# Fitting a helical minibinder to a mixed hydrophobic and charged surface

How can one small protein cover exposed hydrophobic groups while also satisfying the charges beside them? Burying a nonpolar side chain is generally favorable, but burying a charge costs its surrounding water and calls for a polar partner. This site, on a transposase IS200-like domain-containing protein from the Bacteroidota/Chlorobiota group, poses both problems at once.

Target sequence: MAFSISSLWIHIIFSTKNRIPYLSWNVRHDVCSWLKEEAFKNEILIDIVNGVDNHLHVLVKLKTKQSVSEVVKWIKGSSSYYLNKKYNWEPKFSWQNGYAVYSISENQVNETRQYIFNQEKRHSRN

Starting design, an 88-residue minibinder: MDEIMMMRISLAVKIDNGWPTEVVKALVKKNSEAAMAEVPDDPDLQKALKKLKRKAKKAKNIHEVDDVVEEAIDSVVDIEIAEHLRNQ

A model of the two together, with the target as the first chain:
């Protein structure tokens, strides 16, 4: 088995369907905390996940054998399932189709983490 | 549009580090113009970037600049997602 070294970081952004503000502060902290824990159990290395009422930002360190599309599908699918089981909204929760993903160089990781960490602060400012 | 997202992240860190409003506004103008030059044939992105330039110029303080740039990035992300879905 060959050993390899990688620095593969992605910044993923996705929104609630039609930007419906499902993700109130409590809901958002719940799903972000759950997602980080559950992703780790599934070998998906989420560095930070945060957002606002209608979208999330996720910083992931990809393993060399993982595809972007498989990781995003897992993140969106598992979180949608979790939210629907825990909260009984009408309409039922779903993410908007699609996502944005950006590659992040190693020297940009700290800035990207800070940006994601401060998402609530930015959107809650006067 | 990786450049626009990296611009947003860099500006956010500068704002958090207390950079002067007028310096940040100048960076927004410079970076939005560079981004417009990279997408001359995309009217949706051109419109979003022109709006960013206009609103950043009118911003009165650093928090207004921060809000304007974040709004613009949300729009760019939405446009890029829509364009990606159309190309599948």
């Amino acid at each position: 088995m060959a050993f390899s070294i990688s620095s593969l970081w992605i910044h993923i952004i996705f929104s609630t369907k039609n930007r419906i503000p499902y993700l109130s502060w409590n809901v958002r902290h719940d799903v972000c905390s759950w997602l980080k824990e559950e992703a780790f159990k599934n070998e998906i290395l989420i560095d930070i996940v945060n957002g606002v009422d209608n979208h999330l930002h996720v910083l992931v360190k990809l393993k060399t054998k993982q595809s972007v599309s498989e990781v995003v599908k897992w993140i969106k699918g598992s979180s949608s399932y979790y939210l629907n089981k825990k909260y009984n909204w009408e309409p039922k929760f779903s993410w908007q189709n699609g996502y944005a993903v950006y590659s992040i160089s190693e020297n940009q990781v700290n800035e990207t983490r800070q940006y994601i960490f401060n998402q609530e602060k930015r959107h809650s400012r006067n | 549009m990786d450049e626009i997202m990296m611009m947003r992240i860099s500006l956010a860190v500068k704002i958090d580090n207390g950079w002067p409003t007028e310096v940040v506004k100048a960076l927004v103008k410079k970076n939005s113009e560079a981004a417009m030059a990279e997408v001359p044939d995309d009217p949706d992105l051109q419109k979003a970037l022109k709006k960013l330039k206009r609103k950043a110029k009118k911003a009165k303080n650093i928090h207004e600049v921060d809000d304007v740039v974040e709004e613009a990035i949300d729009s760019v992300v939405d446009i890029e997602i829509a364009e990606h879905l159309r190309n599948q």

The structures and binding outcomes described here are all computer predictions, not measurements.

The target's strands present His11, Ile13, Ala100 and Tyr102, next to a loop containing Asn97, Gly98 and Tyr99. Its helical surface presents Tyr115, acidic Glu111, and basic Lys121, Arg122 and Arg125. The binder meets this site with helices 1 and 4. Each mutant is made from, and compared with, the best design so far, called the parent. Target residues are identified as such, and all others belong to the binder.

## 1. Met5→Val, Ile9→Arg, His63→Gln

The mutant carrying Met5→Val, Ile9→Arg and His63→Gln ranks worse. In the parent's helix 1, Met5 lies against target His11 and Tyr102, and Ile9 against target Glu111, Thr112 and Tyr115. His63, in helix 4, touches target Arg125. The mutant has no reliable bound structure. Forcing a long, charged arginine into isoleucine's packing site is a plausible cause, but the three effects cannot be separated. The parent stays.

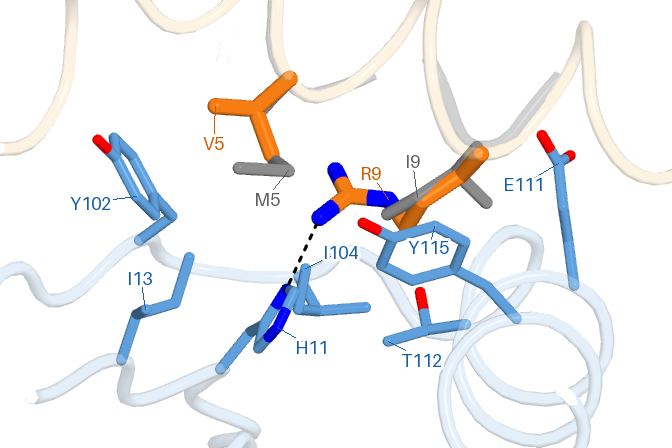
Ile9→Arg and Met5→Val near target His11, Tyr102, Glu111 and Tyr115, with old side chains in gray, new ones in orange and target residues in blue. Each close-up shows one of several predicted models, with close polar atoms joined by dashes; only those that persist from model to model count as bonds in the text.

## 2. Ile81→Val

Ile81→Val is predicted to weaken binding and is dropped. From helix 4, Ile81 covers target Gly98, Tyr99 and Ala100, where the loop enters a strand. Valine keeps the branching but has one carbon fewer. Reduced packing may explain the loss in this parent, although the mutant's placement is too uncertain to confirm it.

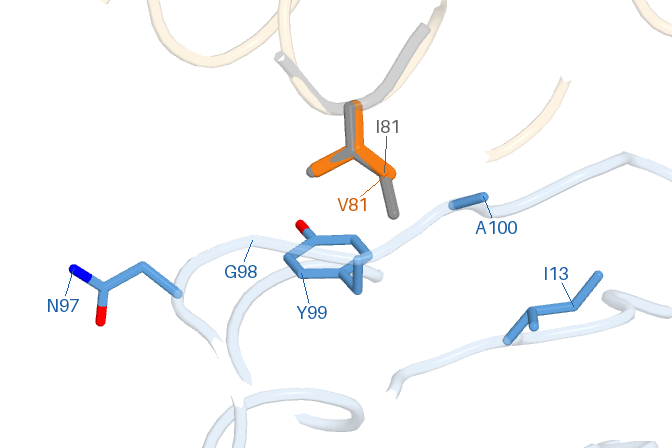
Ile81→Val beside target Gly98, Tyr99 and Ala100.

## 3. Asp66→Gln

With Asp66→Gln, the design ranks worse. Asp66, in helix 4, rests against target Arg122 and forms a salt bridge with it. Glutamine can hydrogen-bond but offers no negative charge. No dependable complex emerges, so we can only infer that the ion pair matters. Aspartate is retained.

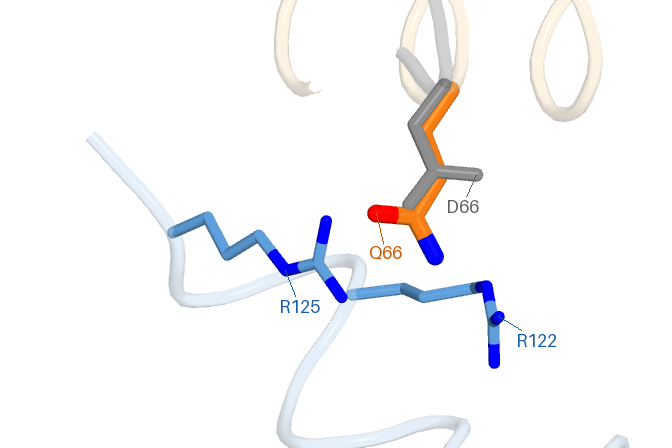
Asp66→Gln near target Arg122 and Arg125, with the mutant laid onto the parent's pose.

## 4. Asp2→Val

Asp2→Val leaves the ranking essentially unchanged. At the start of helix 1, Asp2 only grazes target Tyr102 and Ser103, and valine makes no lasting contact. Elsewhere, Asp66 loses its packing against target Arg122. A hydrophobic group with nothing to cover apparently adds little, and the parent is kept.

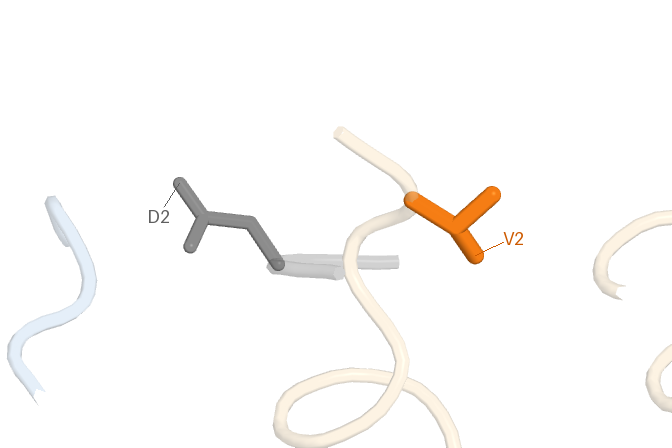
Asp2→Val, with the parent laid onto the mutant's pose and no target residue close enough to draw.

## 5. Met5→Trp

Met5→Trp ranks worse and is set aside. Methionine is slender and flexible, which suits its place against the rings of target His11 and Tyr102. Tryptophan's rigid double ring may be too awkward for that space, but the mutant cannot be placed well enough to show a clash.

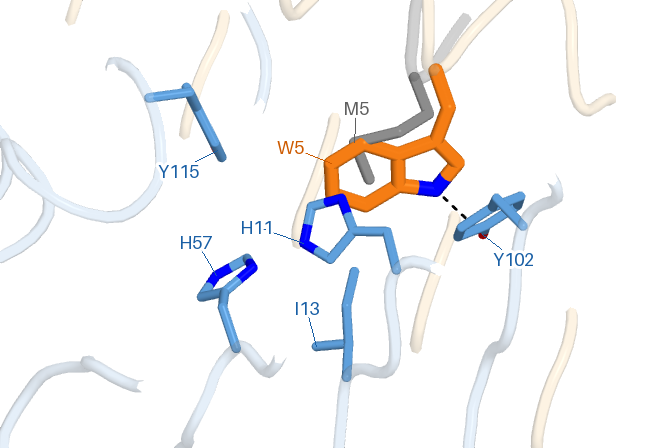
Met5→Trp among target His11, Ile13, Tyr102 and Tyr115.

## 6. Met6→Asn, Ala12→Glu, Glu70→Asn

Together, Met6→Asn, Ala12→Glu and Glu70→Asn are predicted to weaken binding. All three positions face the target's helical surface. Met6 touches target Gln108, while Ala12 sits against target Tyr115 and makes a backbone hydrogen bond with target Arg122. Glu70 hydrogen-bonds to the same tyrosine and touches target His123. With the mutant's binding mode unresolved, crowding at position 12 and lost reach at 70 are only possibilities. None of the three is kept.

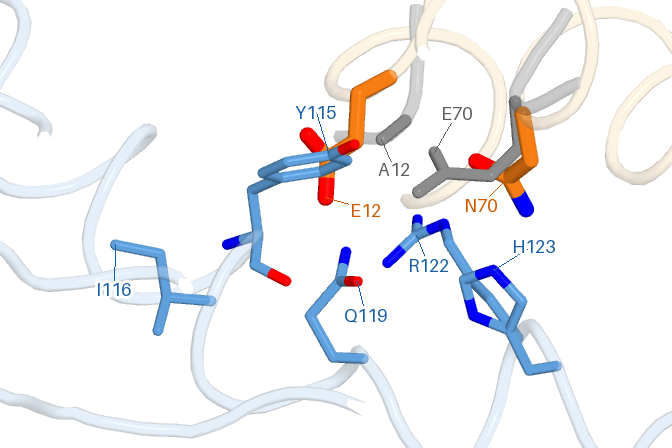
Ala12→Glu and Glu70→Asn near target Tyr115, Arg122 and His123, with the mutant laid onto the parent's pose.

## 7. Val13→Asp

Val13→Asp ranks better and gives us a new parent. Valine in helix 1 packs against target Glu111, whereas aspartate puts a like charge near it, which should be unfavorable. The local contact therefore does not explain the gain. One turn along the helix, however, Asp16 acquires a salt bridge with target Lys121, so the benefit may be indirect.

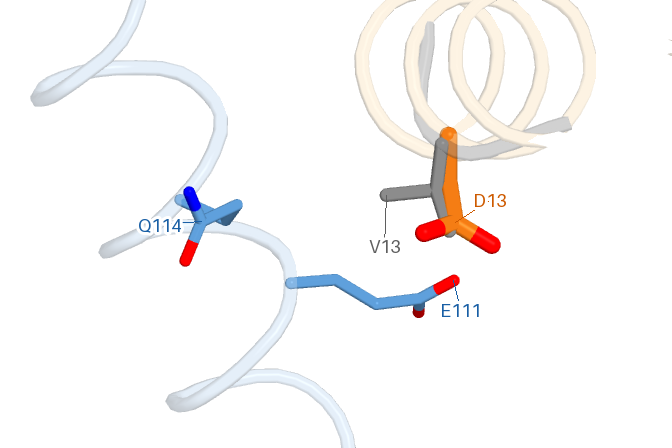
Val13→Asp beside target Glu111 and Gln114.

## 8. Asp2→Ser, Asp13→Lys

Pairing Asp2→Ser with Asp13→Lys is predicted to strengthen binding, and both carry forward. Lys13 lies along target Glu111 and forms a salt bridge with it, replacing repulsion with attraction. In this parent, Asp2 contacts target Tyr102 and hydrogen-bonds to target Ser103, while serine merely brushes the tyrosine. The charge reversal offers a ready explanation, but it is not tested alone.

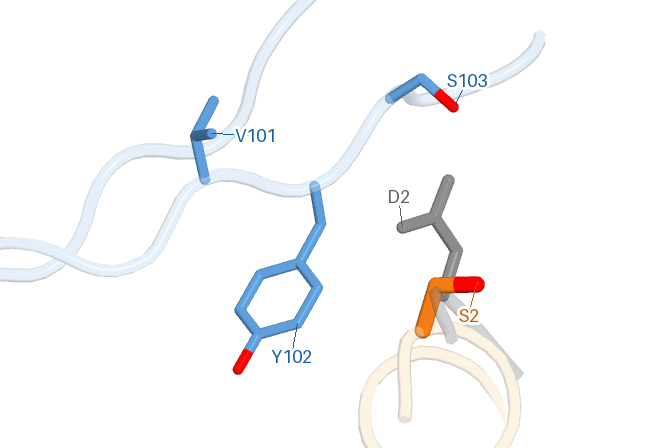
Asp2→Ser near target Val101, Tyr102 and Ser103.

## 9. Ile9→Thr

The Ile9→Thr mutant ranks worse, so isoleucine stays. Threonine still reaches target Glu111, Thr112 and Tyr115, but nearby Ala12 loses its contact with that tyrosine. Having the same neighbors does not guarantee equally good packing: a smaller, more polar side chain probably covers this patch less effectively.

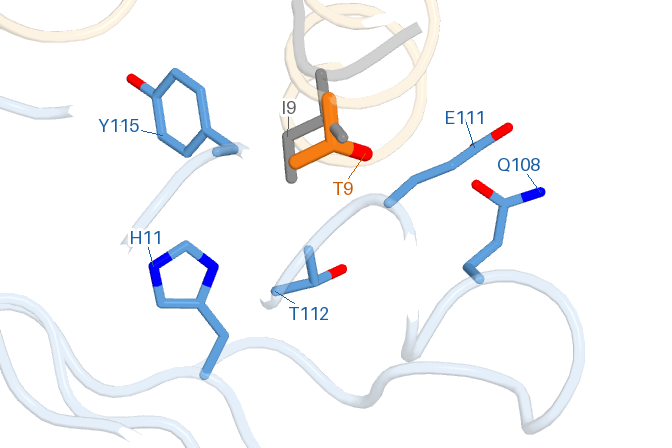
Ile9→Thr against target Glu111, Thr112 and Tyr115.

## 10. Asp16→Glu, Val77→Thr

Asp16→Glu with Val77→Thr ranks far worse, and the pair is discarded. The parent's Asp16 forms salt bridges with target Lys121 and Arg122, while Val77 in helix 4 meets target Ile13. Both substitutions look conservative, yet one extends a charge by a carbon and the other brings a hydroxyl to a hydrocarbon contact. Either could contribute, and there is no trustworthy mutant complex to inspect.

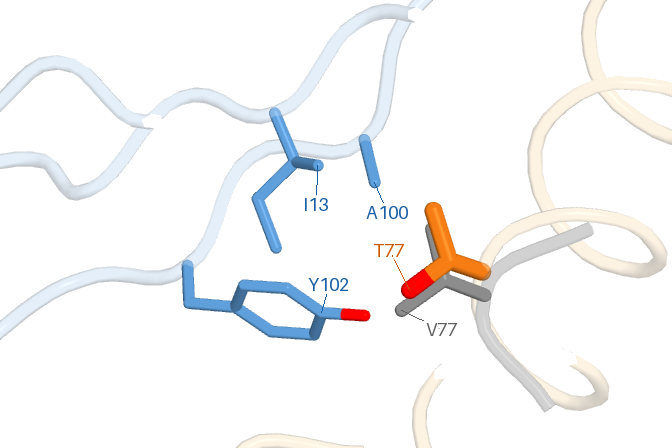
Val77→Thr near target Ile13, Ala100 and Tyr102.

## 11. Met5→Ile, Asp16→Tyr

Combining Met5→Ile and Asp16→Tyr is predicted to weaken binding greatly. Tyrosine cannot reproduce the salt bridges to target Lys121 and Arg122, and branched isoleucine may adapt less readily than methionine to target His11 and Tyr102. These are inferences from the parent, which is retained, because the mutant finds no convincing position on the target.

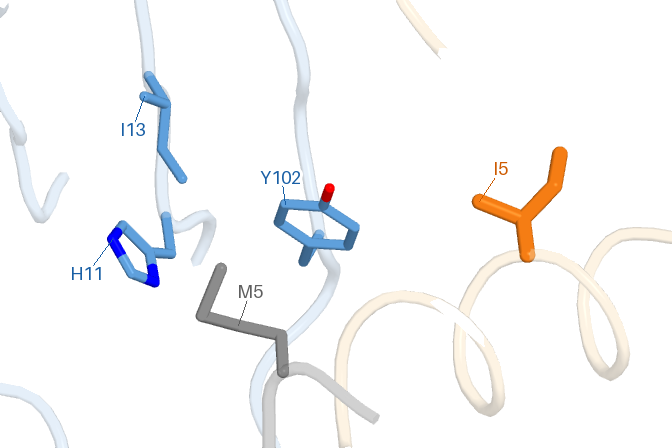
Met5→Ile near target His11, Ile13 and Tyr102, with the mutant laid onto the parent's pose.

## 12. Met5→Phe, Arg8→Asn, Asp16→Leu

With Met5→Phe, Arg8→Asn and Asp16→Leu, the design ranks far worse and is dropped. Its bound geometry is uncertain. Arg8 in helix 1 has a mixed role, touching target Tyr115 while sitting near the like charge of target Arg122. Leucine removes the charge that pairs with the target's basic patch, and phenylalanine puts a rigid ring at position 5. Losing Asp16 is common to mutants 10 through 12, which is suggestive, although none isolates it.

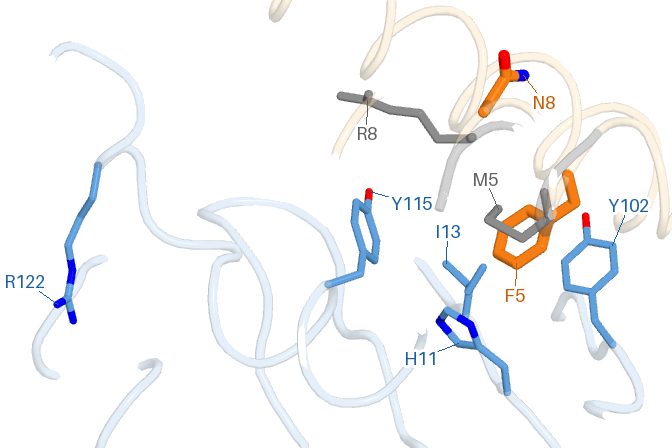
Met5→Phe and Arg8→Asn near target His11, Tyr102, Tyr115 and Arg122.

## 13. Ser2→Asp, Arg8→Pro, Glu80→Ser

The combination of Ser2→Asp, Arg8→Pro and Glu80→Ser ranks far worse, leaving the parent in place. In that parent, Ser2 skims target Tyr102, Glu80 hydrogen-bonds to it from helix 4, and Arg8 touches target Tyr115. Proline lacks the backbone NH needed for regular helical hydrogen bonding and might distort helix 1. With three substitutions and no credible complex, that remains a hypothesis.

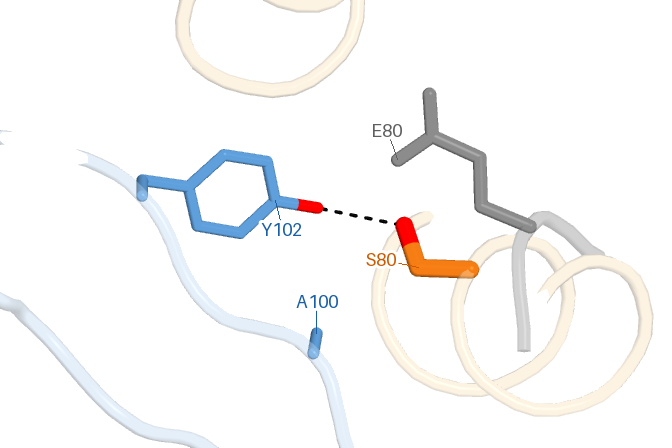
Glu80→Ser beside target Ala100 and Tyr102.

## 14. His84→Asn

His84→Asn is predicted to strengthen binding and joins the parent. Near the end of helix 4, histidine makes no consistent target contact, whereas asparagine lightly touches target Tyr99. A compact amide may suit the edge of this loop, though so faint a contact hardly explains the gain.

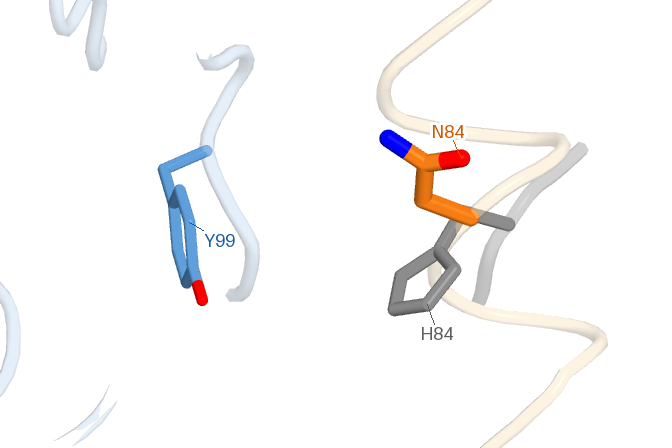
His84→Asn beside target Tyr99.

## 15. Ile9→Glu, Ile81→Ala

Ile9→Glu plus Ile81→Ala ranks far worse, and neither is adopted. Glutamate introduces a negative charge where isoleucine packs against target Glu111, Thr112 and Tyr115. Alanine removes most of the side chain covering target Gly98, Tyr99 and Ala100. No clear binding mode results, but repulsion and lost hydrophobic burial are both reasonable suspects.

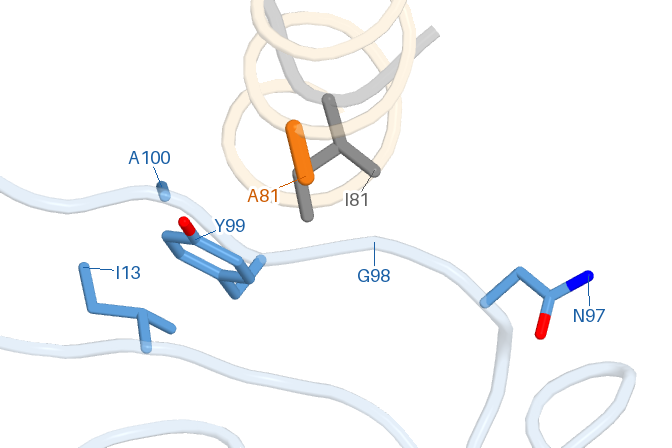
Ile81→Ala near target Ile13, Gly98, Tyr99 and Ala100.

## 16. Val77→Thr

On its own, Val77→Thr is predicted to weaken binding, so this parent keeps valine. Threonine has nearly the same shape and still contacts target Ile13, but its hydroxyl may be less well accommodated there. Further along helix 4, Glu70 loses packing against target Arg122, and Asp74 loses a hydrogen bond to target His123. The cost may thus arise partly away from the substitution.

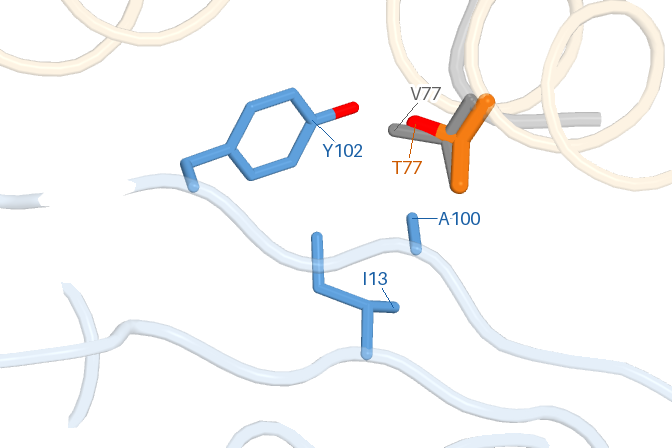
Val77→Thr with target Ile13, Ala100 and Tyr102.

## 17. Lys13→Val, Glu80→Ser, Ile81→Val

The mutant with Lys13→Val, Glu80→Ser and Ile81→Val ranks far better and becomes the parent. Val13 gives up the salt bridge but packs against target Glu111, Gln114 and Tyr115. Ser80 keeps the packing and hydrogen bond with target Tyr102 and adds contact with target Ala100, while Val81 covers the same residues as isoleucine.

Elsewhere, Ser2 settles against target Tyr102 and hydrogen-bonds to the backbone of target Ser103, and Met6 reaches target Glu111. Met5 leaves target His11, and Arg8 leaves both target Tyr115 and the like charge of target Arg122.

The smaller side chains may let the helices seat differently. Recall that Ile81→Val alone ranks worse in mutant 2, and that replacing Val13 helps in mutant 7. A residue's value appears to depend on its neighbors, and the credit here belongs to the combination.

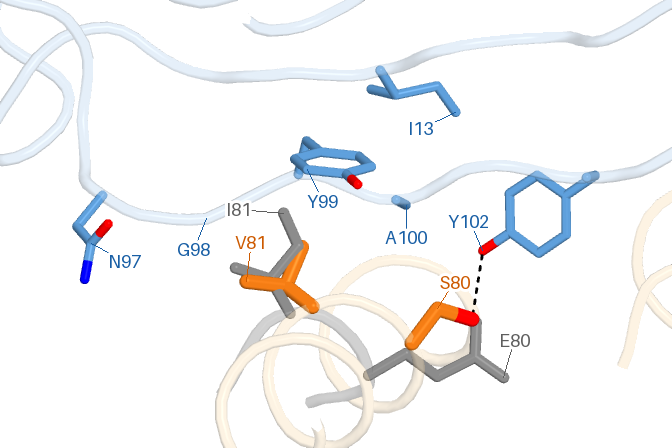
Ile81→Val and Glu80→Ser near target Gly98, Tyr99, Ala100 and Tyr102.

## 18. Arg8→Leu, Val24→Met, Val77→Thr

Arg8→Leu, Val24→Met and Val77→Thr together rank better, and all carry forward. Neither position 8 nor position 24, in helix 2, makes a persistent target contact before or after. Thr77 maintains the contact with target Ile13. Met1 gains packing against target Tyr102, while Val76 loses its packing and backbone hydrogen bond with that residue. These contacts do not clearly explain the gain. Given mutant 16, threonine may simply be tolerated here while the other substitutions help.

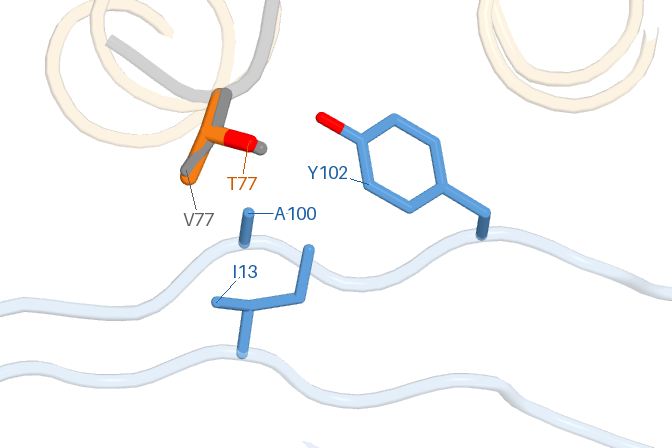
Val77→Thr beside target Ile13, Ala100 and Tyr102.

## 19. Glu70→Gln

Glu70→Gln ranks about level with the parent, which is retained. Glutamine preserves the hydrogen bond to target Tyr115 but loses the salt bridge with target Arg122. The charge seems dispensable here, perhaps because Asp16 and Asp66 also pair with that arginine.

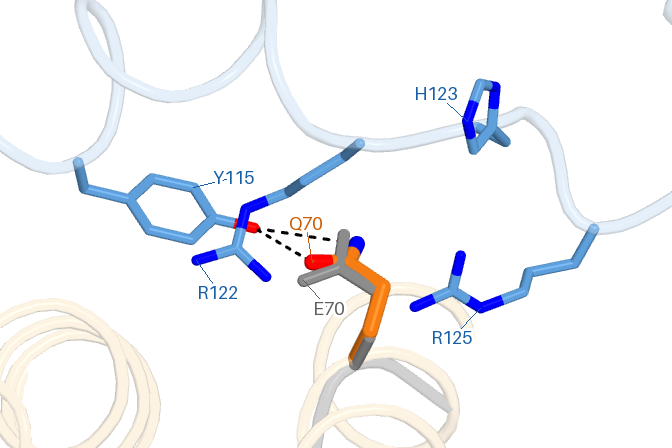
Glu70→Gln near target Tyr115, Arg122, His123 and Arg125.

## The resulting design

Mutant 18 is the best overall. It ranks far better than the starting design, and its interface is predicted with confidence.

Final sequence: MSEIMMMLISLAVKIDNGWPTEVMKALVKKNSEAAMAEVPDDPDLQKALKKLKRKAKKAKNIHEVDDVVEEAIDSVTDISVAENLRNQ

It carries Asp2→Ser, Arg8→Leu, Val24→Met, Val77→Thr, Glu80→Ser, Ile81→Val and His84→Asn. Position 13 has returned to its original valine.

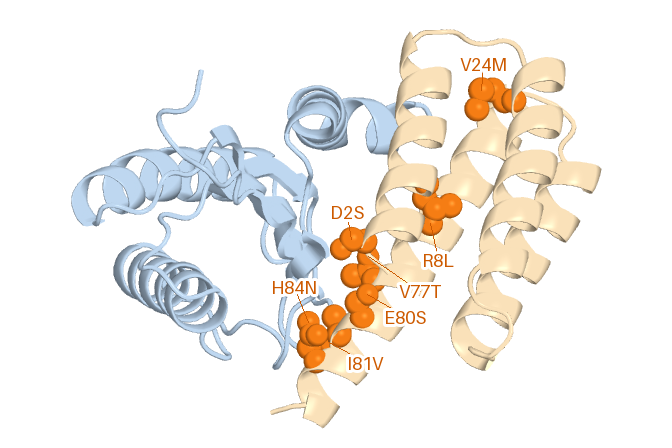
The whole final complex, with the target in pale blue, the binder in pale orange and side chains that differ from the start as orange spheres.

## What this target wants from a binder

The predictions favor nonpolar packing around target Tyr115, supplied by Ile9, Ala12, Val13 and Ile73, although position 13 also accepts either charge in earlier parents. Beside this patch, they favor aspartates at 16 and 66, which both pair with target Arg122 and Arg125 in the final model. At position 70, either glutamate or glutamine serves to hydrogen-bond with target Tyr115.

On the target's strands and loop, the preferred side chains are flexible or compact. Met5 lies against target Tyr102, a branched residue at 77 meets target Ile13, and Ser80 and Val81, favored in combination with Val13, cover the surface around target Ala100. Asn84 adds a hydrogen bond to the backbone of target Tyr99.

The predictions argue against a bulky ring at 5, a polar residue at 9 and loss of the charge at 66. Replacing Asp16 or putting proline in helix 1 also looks risky, on evidence from combined substitutions only. Thr77 and Val81 each rank worse when introduced alone, so they are favored only alongside the substitutions that accompany them.